What are we trying to bind? The target is an Rrf2 family transcriptional regulator from Oscillospiraceae, and the sequence here may be one domain of it. Rrf2 proteins are bacterial regulators that bind DNA.

Target sequence: MKFSAKAKYALKLLVDLAEHQNNGYISLSDISKRQNISKKYLEQIVPMLVKSGILCTNRGNKGGYMLNKPTYSCTVGDVLRATEGELIPVENPQYESDKPVAFVWEEIHNVMETCIDSISVQDIIEHQKNYFDYCI

The binder is a small protein of 86 residues, and this is the design we begin with.

Starting binder sequence: SVFLAMITLNNLGKMVENHAKWLDVAESQGVPLSRSFRRDMRRRMRKIMKQLRRARRNYRRPGVRSEVRRLQREVRDVQRELQRAQ

Where on the target does it sit? The site is mostly helical, with a few loop residues at one edge. Acids are plentiful: D78, E106, E107, E113, D117 and D123 all belong to the target's site. Among them lie less polar places, such as target V111 and the neighbouring pair P70 and Y72, and two basic residues, K69 and R81. The binder meets this surface with its helix 1 and helix 3, helped by residues at its two ends. Everything that follows, structures and outcomes alike, is computed by a model and not measured at the bench, so whether any of these designs really binds is unknown.

Start near the end of binder helix 1. V25 packs on the target's Y72, a small nonpolar side chain against an aromatic ring. What happens if it becomes polar, in the mutation V25→Q? The change is predicted to be damaging, and the parent stays as it was. The model gives no trustworthy placement for Q25, so there are no new contacts to read. A likely reason is that glutamine's polar end is a poorer partner for the ring than valine was.

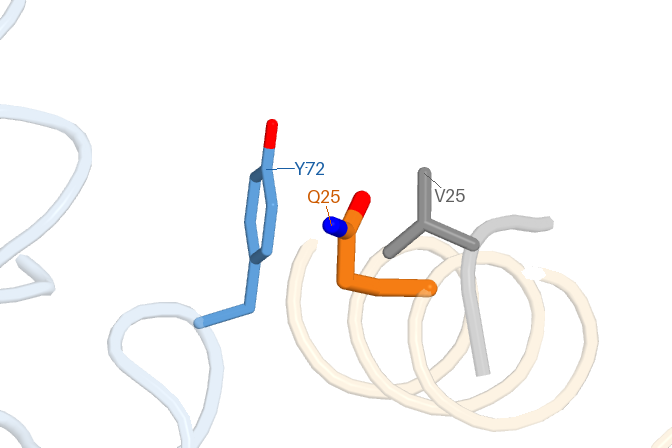
V25→Q on binder helix 1, with the old side chain in gray, the new one in orange and target residue Y72 in blue. Dashes in these pictures mark polar contacts in a single prediction; the discussion ignores those that don't recur across predictions.

Now cross to binder helix 3, where R76 forms a salt bridge with the target's D117. Would you give up that charge pair for an aromatic ring with a hydroxyl, R76→Y? The model would: this step is predicted to boost binding, and Y76 is carried into the new parent. The tyrosine still reaches D117, now with a hydrogen bond and packing together. Perhaps the ring's added packing makes up for the lost charge.

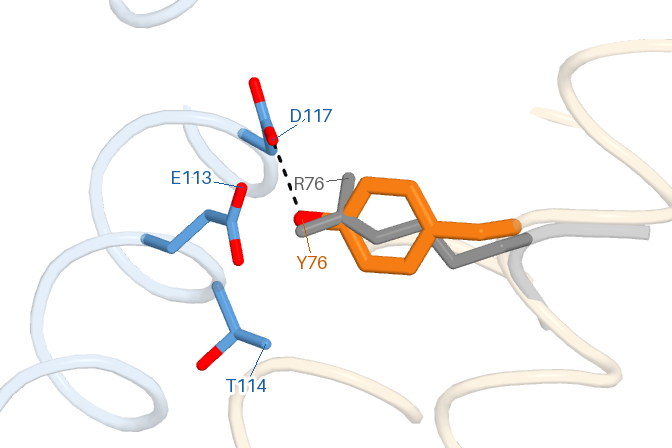
R76→Y on binder helix 3, drawn with target residues E113, T114 and D117.

Back at the start of helix 1, L4 packs on the target's E107 and V111. Is there room for something bigger and aromatic, L4→F? The mutation is predicted to be tolerated, with no real change in binding, so the parent keeps its leucine. F4 touches the same two target residues. Both side chains are nonpolar, which probably explains why they are so nearly interchangeable here.

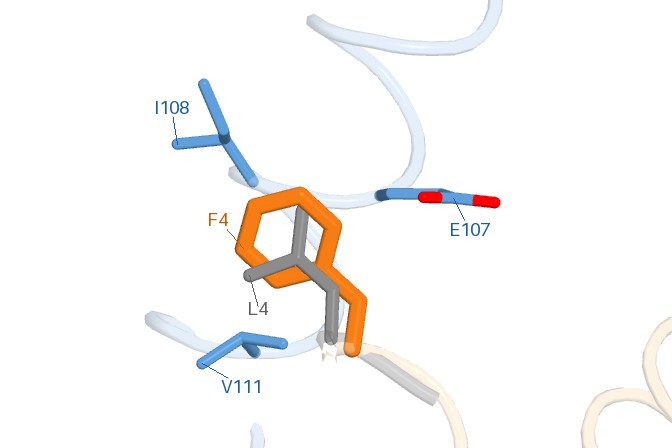
L4→F on binder helix 1, drawn with target residues E107, I108 and V111.

The next step changes two places at once. On helix 1, W22 packs on the target's P70 and Y72; on helix 3, Q79 has no steady contact with the target. What do we get from W22→A/Q79→K, a large ring cut down to a methyl group and a neutral side chain given a positive charge? Together they are predicted to be advantageous, and both go forward in the parent. A22 now packs on Y72 and S73, while K79 makes a salt bridge with D78, although it also lies near the like charge of R81. The new salt bridge is a plausible source of gain, but this pair alone cannot tell us how the credit divides.

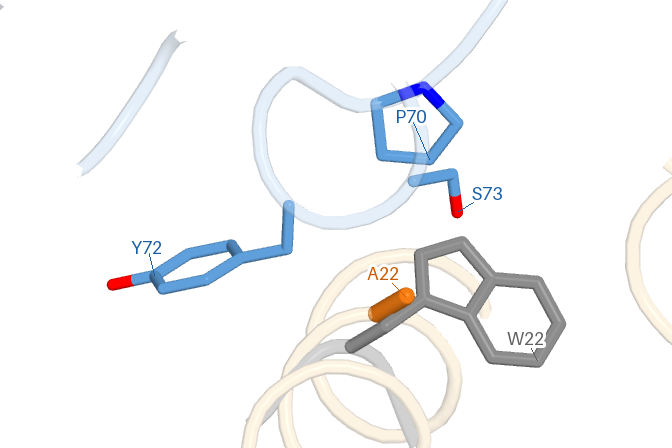
W22→A, from the step that also carries Q79→K, drawn with target residues P70, Y72 and S73.

Consider N11, in the middle of the helix 1 contact. Its side chain hydrogen-bonds to the backbone of the target's V111 and to T114, and it packs on T114 and C115. Aspartate is almost the same size but carries a negative charge. Does N11→D matter? It does: binding is predicted to diminish, and the parent is kept. D11 still packs on T114 and C115, and adds S118, but both of asparagine's hydrogen bonds are gone. Their loss is the likeliest cost, though the neighbours shift too, with binder I7 losing its packing on V111.

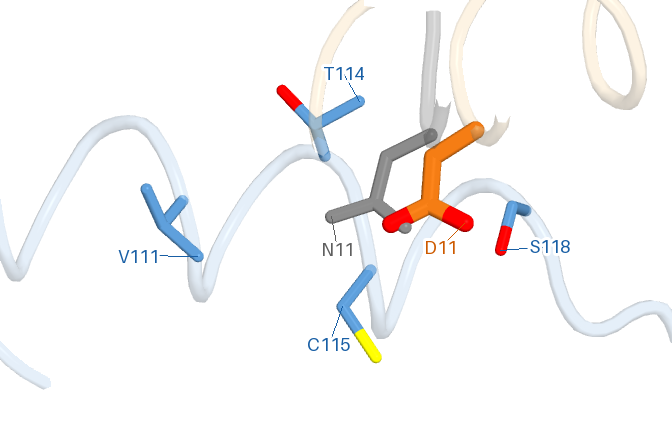
N11→D on binder helix 1, drawn with target residues V111, T114, C115 and S118.

Suppose we keep the amide and avoid the charge, simply making the side chain longer: N11→Q. Is the chemistry enough, or does length count? The predicted outcome is severely damaging, and N11 remains in the parent. Q11 packs on T114, C115 and S118 and finds a hydrogen bond to the backbone of C115, yet it loses the two that asparagine made. As with aspartate, that lost pair is a reasonable suspect; the extra length seems to put the amide in the wrong place.

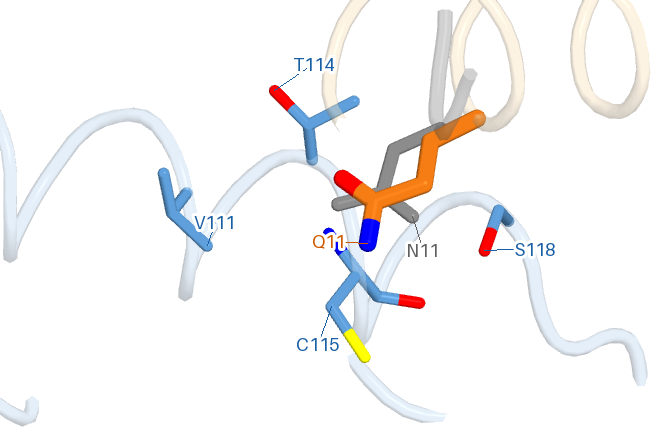
N11→Q on binder helix 1, drawn with target residues V111, T114, C115 and S118.

What if aspartate at position 11 comes with a second change, N11→D/K79→H? The parent's N11 has the hydrogen bonds just described, and its K79 holds the salt bridge with D78. This combination is predicted to be heavily damaging, so neither mutation is adopted. D11 again lacks both hydrogen bonds, and H79 makes only slight contact with the target's S73 and D78. Since N11→D alone gave a smaller loss, histidine probably adds a cost of its own, in keeping with the missing salt bridge.

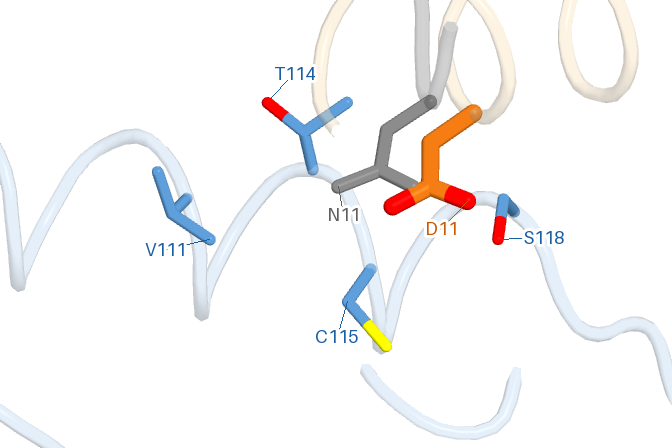
N11→D, from the step that also carries K79→H, drawn with target residues V111, T114, C115 and S118.

Here is another pair: K21→E/Q72→D. In the parent, K21 on helix 1 packs on the target's Y72, and Q72 on helix 3 packs on the target's N110 and T114. How does this surface receive two new acids? Very badly, according to the model: the step is predicted to diminish binding by a large margin, and the parent stands. Neither new side chain has a reliable modelled position. Adding negative charge to a binder that faces so many acids is a sensible explanation, but the two mutations are never separated, so the blame cannot be shared out.

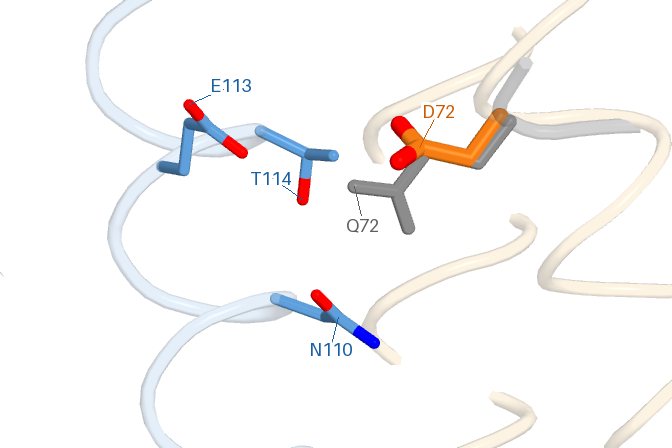
Q72→D, from the step that also carries K21→E, with the variant laid onto the earlier design's pose and target residues N110, E113 and T114 drawn.

M15 on helix 1 packs on the target's D117 and S118. Those are polar neighbours, so would a polar side chain of similar length, M15→Q, suit them better? No: the mutation is predicted to be strongly damaging, and methionine stays in the parent. The model offers no dependable pose for Q15. The contacts therefore say little, but the loss of a flexible nonpolar side chain may be what hurts.

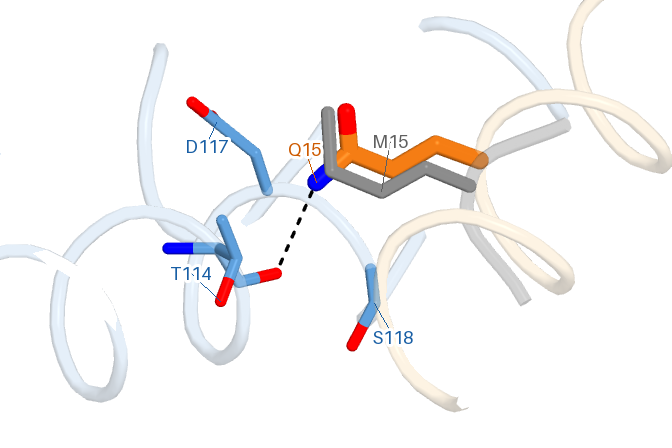
M15→Q on binder helix 1, drawn with target residues T114, D117 and S118.

Return to position 79, where the parent's lysine pairs with D78 but sits close to R81. With an acid on one side and a base on the other, could the opposite charge do as well, K79→E? It is predicted to be damaging, and the lysine is retained. E79 lies near D78, like charge beside like, and no salt bridge with R81 appears. Repulsion from D78 in place of attraction is the natural inference.

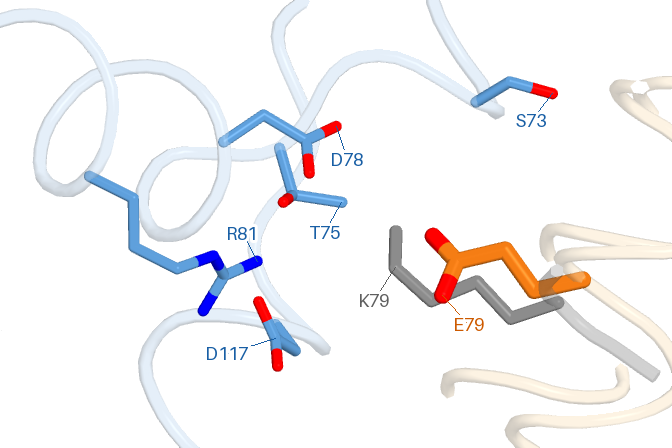
K79→E on binder helix 3, drawn with target residues S73, T75, D78, R81 and D117.

What about a residue that has no steady contact with the target at all? E27, on helix 1, is one. Does shortening it by one carbon, E27→D, change anything? The effect is predicted to be neutral, and the parent is unchanged. D27 makes no steady contact either, and the charge is the same, so there is little here for the interface to notice.

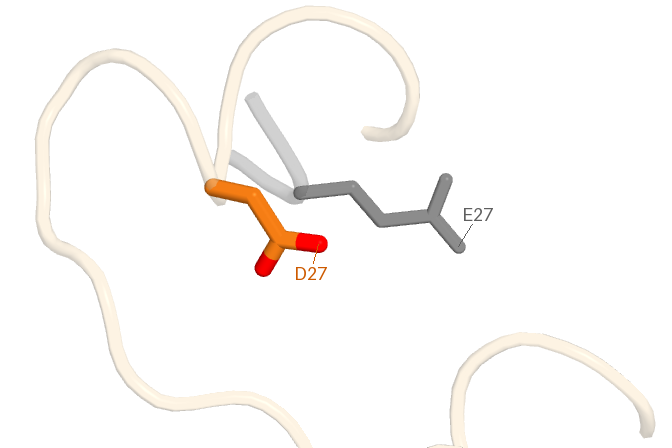
E27→D on binder helix 1, with no target residue near enough to be drawn.

We have seen V25 replaced by a polar residue. Now try the other direction, a large aromatic one: V25→W. Valine packs on the target's Y72; does tryptophan improve on it? It is predicted to be tolerated, neither better nor worse in any clear way, and valine stays. W25 packs on both P70 and Y72. The wider contact brings no evident gain, but the side chain is still largely nonpolar, which fits its being accepted where glutamine was not.

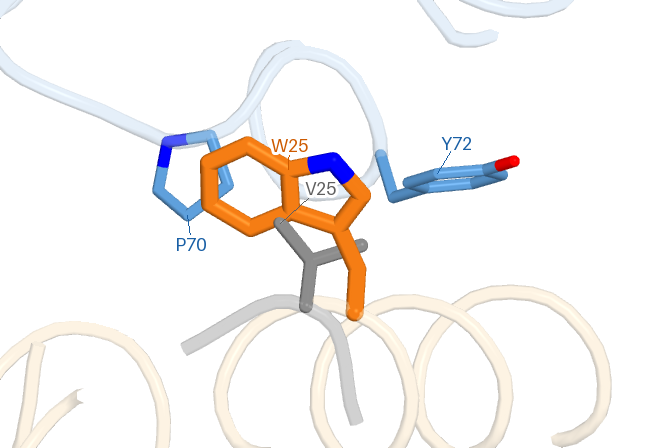
V25→W on binder helix 1, drawn with target residues P70 and Y72.

At the binder's last residue, Q86 packs on the target's P70 and hydrogen-bonds to S73. Would you trade that hydrogen bond for a greasier side chain, Q86→I? The trade is predicted to be advantageous, and I86 enters the parent. It keeps the packing on P70 and gives up the bond to S73, while the binder's Q83 now packs on K69. A nonpolar side chain against proline is probably the better match at this edge.

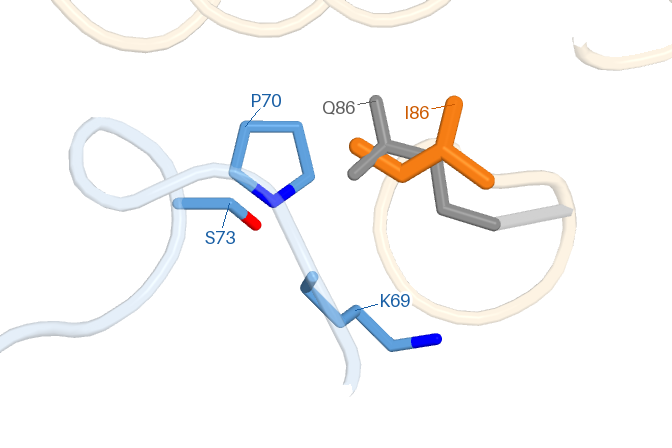
Q86→I at the binder's end, drawn with target residues K69, P70 and S73.

Position 15 deserves a second question. M15 packs on D117 and S118, and D117 is an acid. So does a positive charge, M15→K, find a partner there? On paper it looks attractive, yet it is predicted to be greatly damaging, and the parent keeps M15. K15 has no reliable placement, so no salt bridge can be claimed. Glutamine and lysine differ in charge but both are more polar than methionine, which suggests that the nonpolar character matters here.

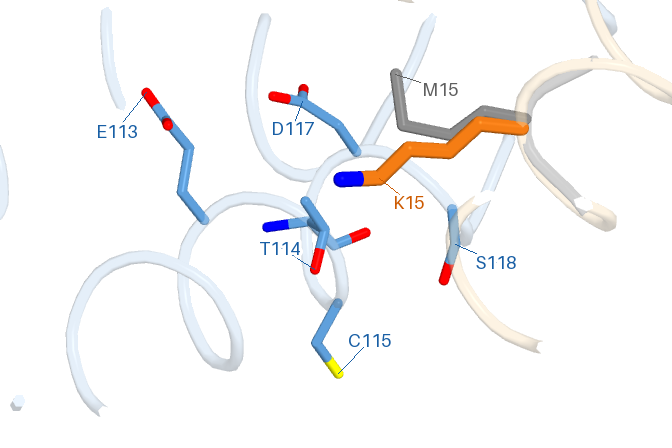
M15→K, with the variant laid onto the earlier design's pose and target residues E113, T114, C115, D117 and S118 drawn.

On helix 3, R69 forms a salt bridge with the target's E106. Can a smaller ring with weaker positive character take over, R69→H? Binding is predicted to hold about level, so the mutation is tolerated and the parent keeps its arginine. H69 drops the salt bridge but hydrogen-bonds to N110. One polar contact may roughly pay for the other.

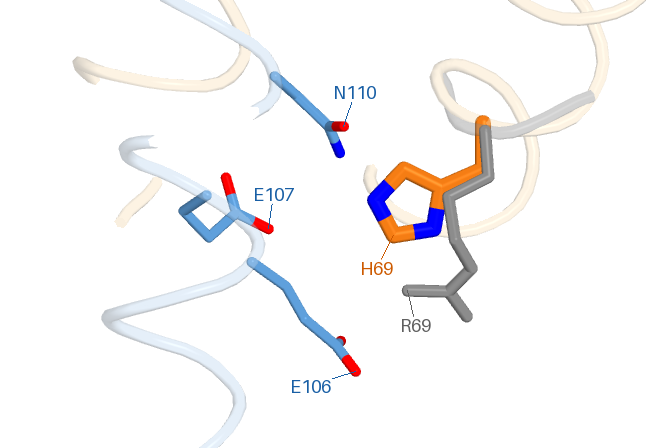
R69→H on binder helix 3, drawn with target residues E106, E107 and N110.

Finally for position 79, can arginine replace lysine, if leucine 12 changes as well? The step is L12→Q/K79→R. In the parent, L12 on helix 1 packs on the target's T114, and K79 pairs with D78. The result is predicted to be severely damaging, and the parent survives intact. R79 makes salt bridges with both D78 and D117, still close to R81, whereas Q12 hardly meets T114, and N11 loses its hydrogen bond to the backbone of V111. The weakened contact around L12 is the more likely culprit, but without either mutation alone this stays unproven.

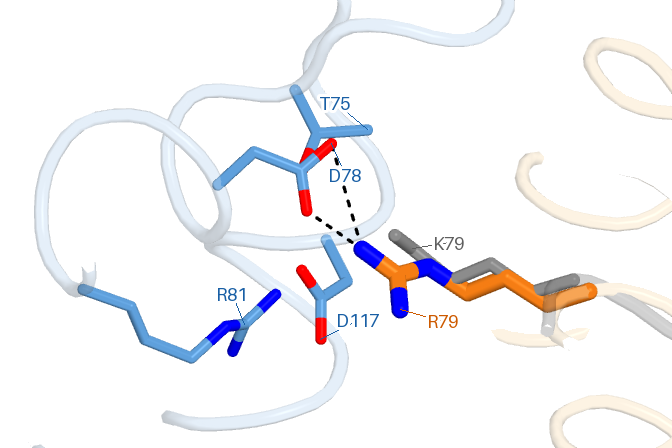
K79→R, from the step that also carries L12→Q, drawn with target residues T75, D78, R81 and D117.

Which design, then, comes out on top? It is the parent as it now stands, the starting binder with R76→Y, W22→A, Q79→K and Q86→I, and it is predicted to bind far better than the start.

Final binder sequence: SVFLAMITLNNLGKMVENHAKALDVAESQGVPLSRSFRRDMRRRMRKIMKQLRRARRNYRRPGVRSEVRRLQREVYDVKRELQRAI

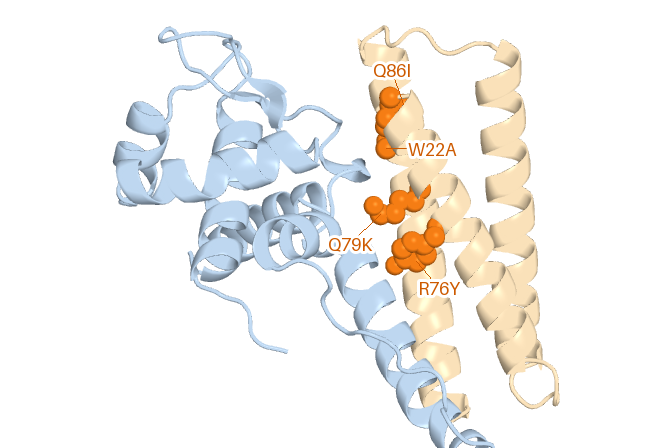
The whole final complex, target in pale blue and binder in pale orange, with the side chains that differ from the start shown as orange spheres.

So what does this target want from a binder? The predictions favor a nonpolar face on helix 1. Position 4 accepts leucine or phenylalanine against E107 and V111, and position 25 accepts valine or tryptophan, but not glutamine, against Y72. Position 15 calls for methionine, since both glutamine and lysine cost a great deal. Leucine at 12 looks worth keeping, though its replacement was tried only alongside another change. In the midst of these, position 11 wants asparagine exactly: neither a charged side chain of the same size nor a longer amide keeps its two hydrogen bonds.

Helix 3 answers the target's acids. Position 76 favors tyrosine over arginine beside D117. Position 79 favors lysine, facing D78, over glutamate and probably over histidine; arginine there remains unsettled. Position 69 tolerates arginine or histidine. At the binder's end, isoleucine is favored over glutamine against P70. Alanine at 22 belongs to an improved design, but its own share of the gain is unknown.

What should you avoid? New acids facing this acidic surface: glutamate at 79 is predicted to hurt, and the pair of acids at 21 and 72 hurts badly, though which of the two matters more is open. Avoid, too, assuming that a polar or charged side chain will pay for itself because an acid is near. Position 15 is the warning. And where a residue has no steady contact, as at 27, a conservative change can be expected to do little.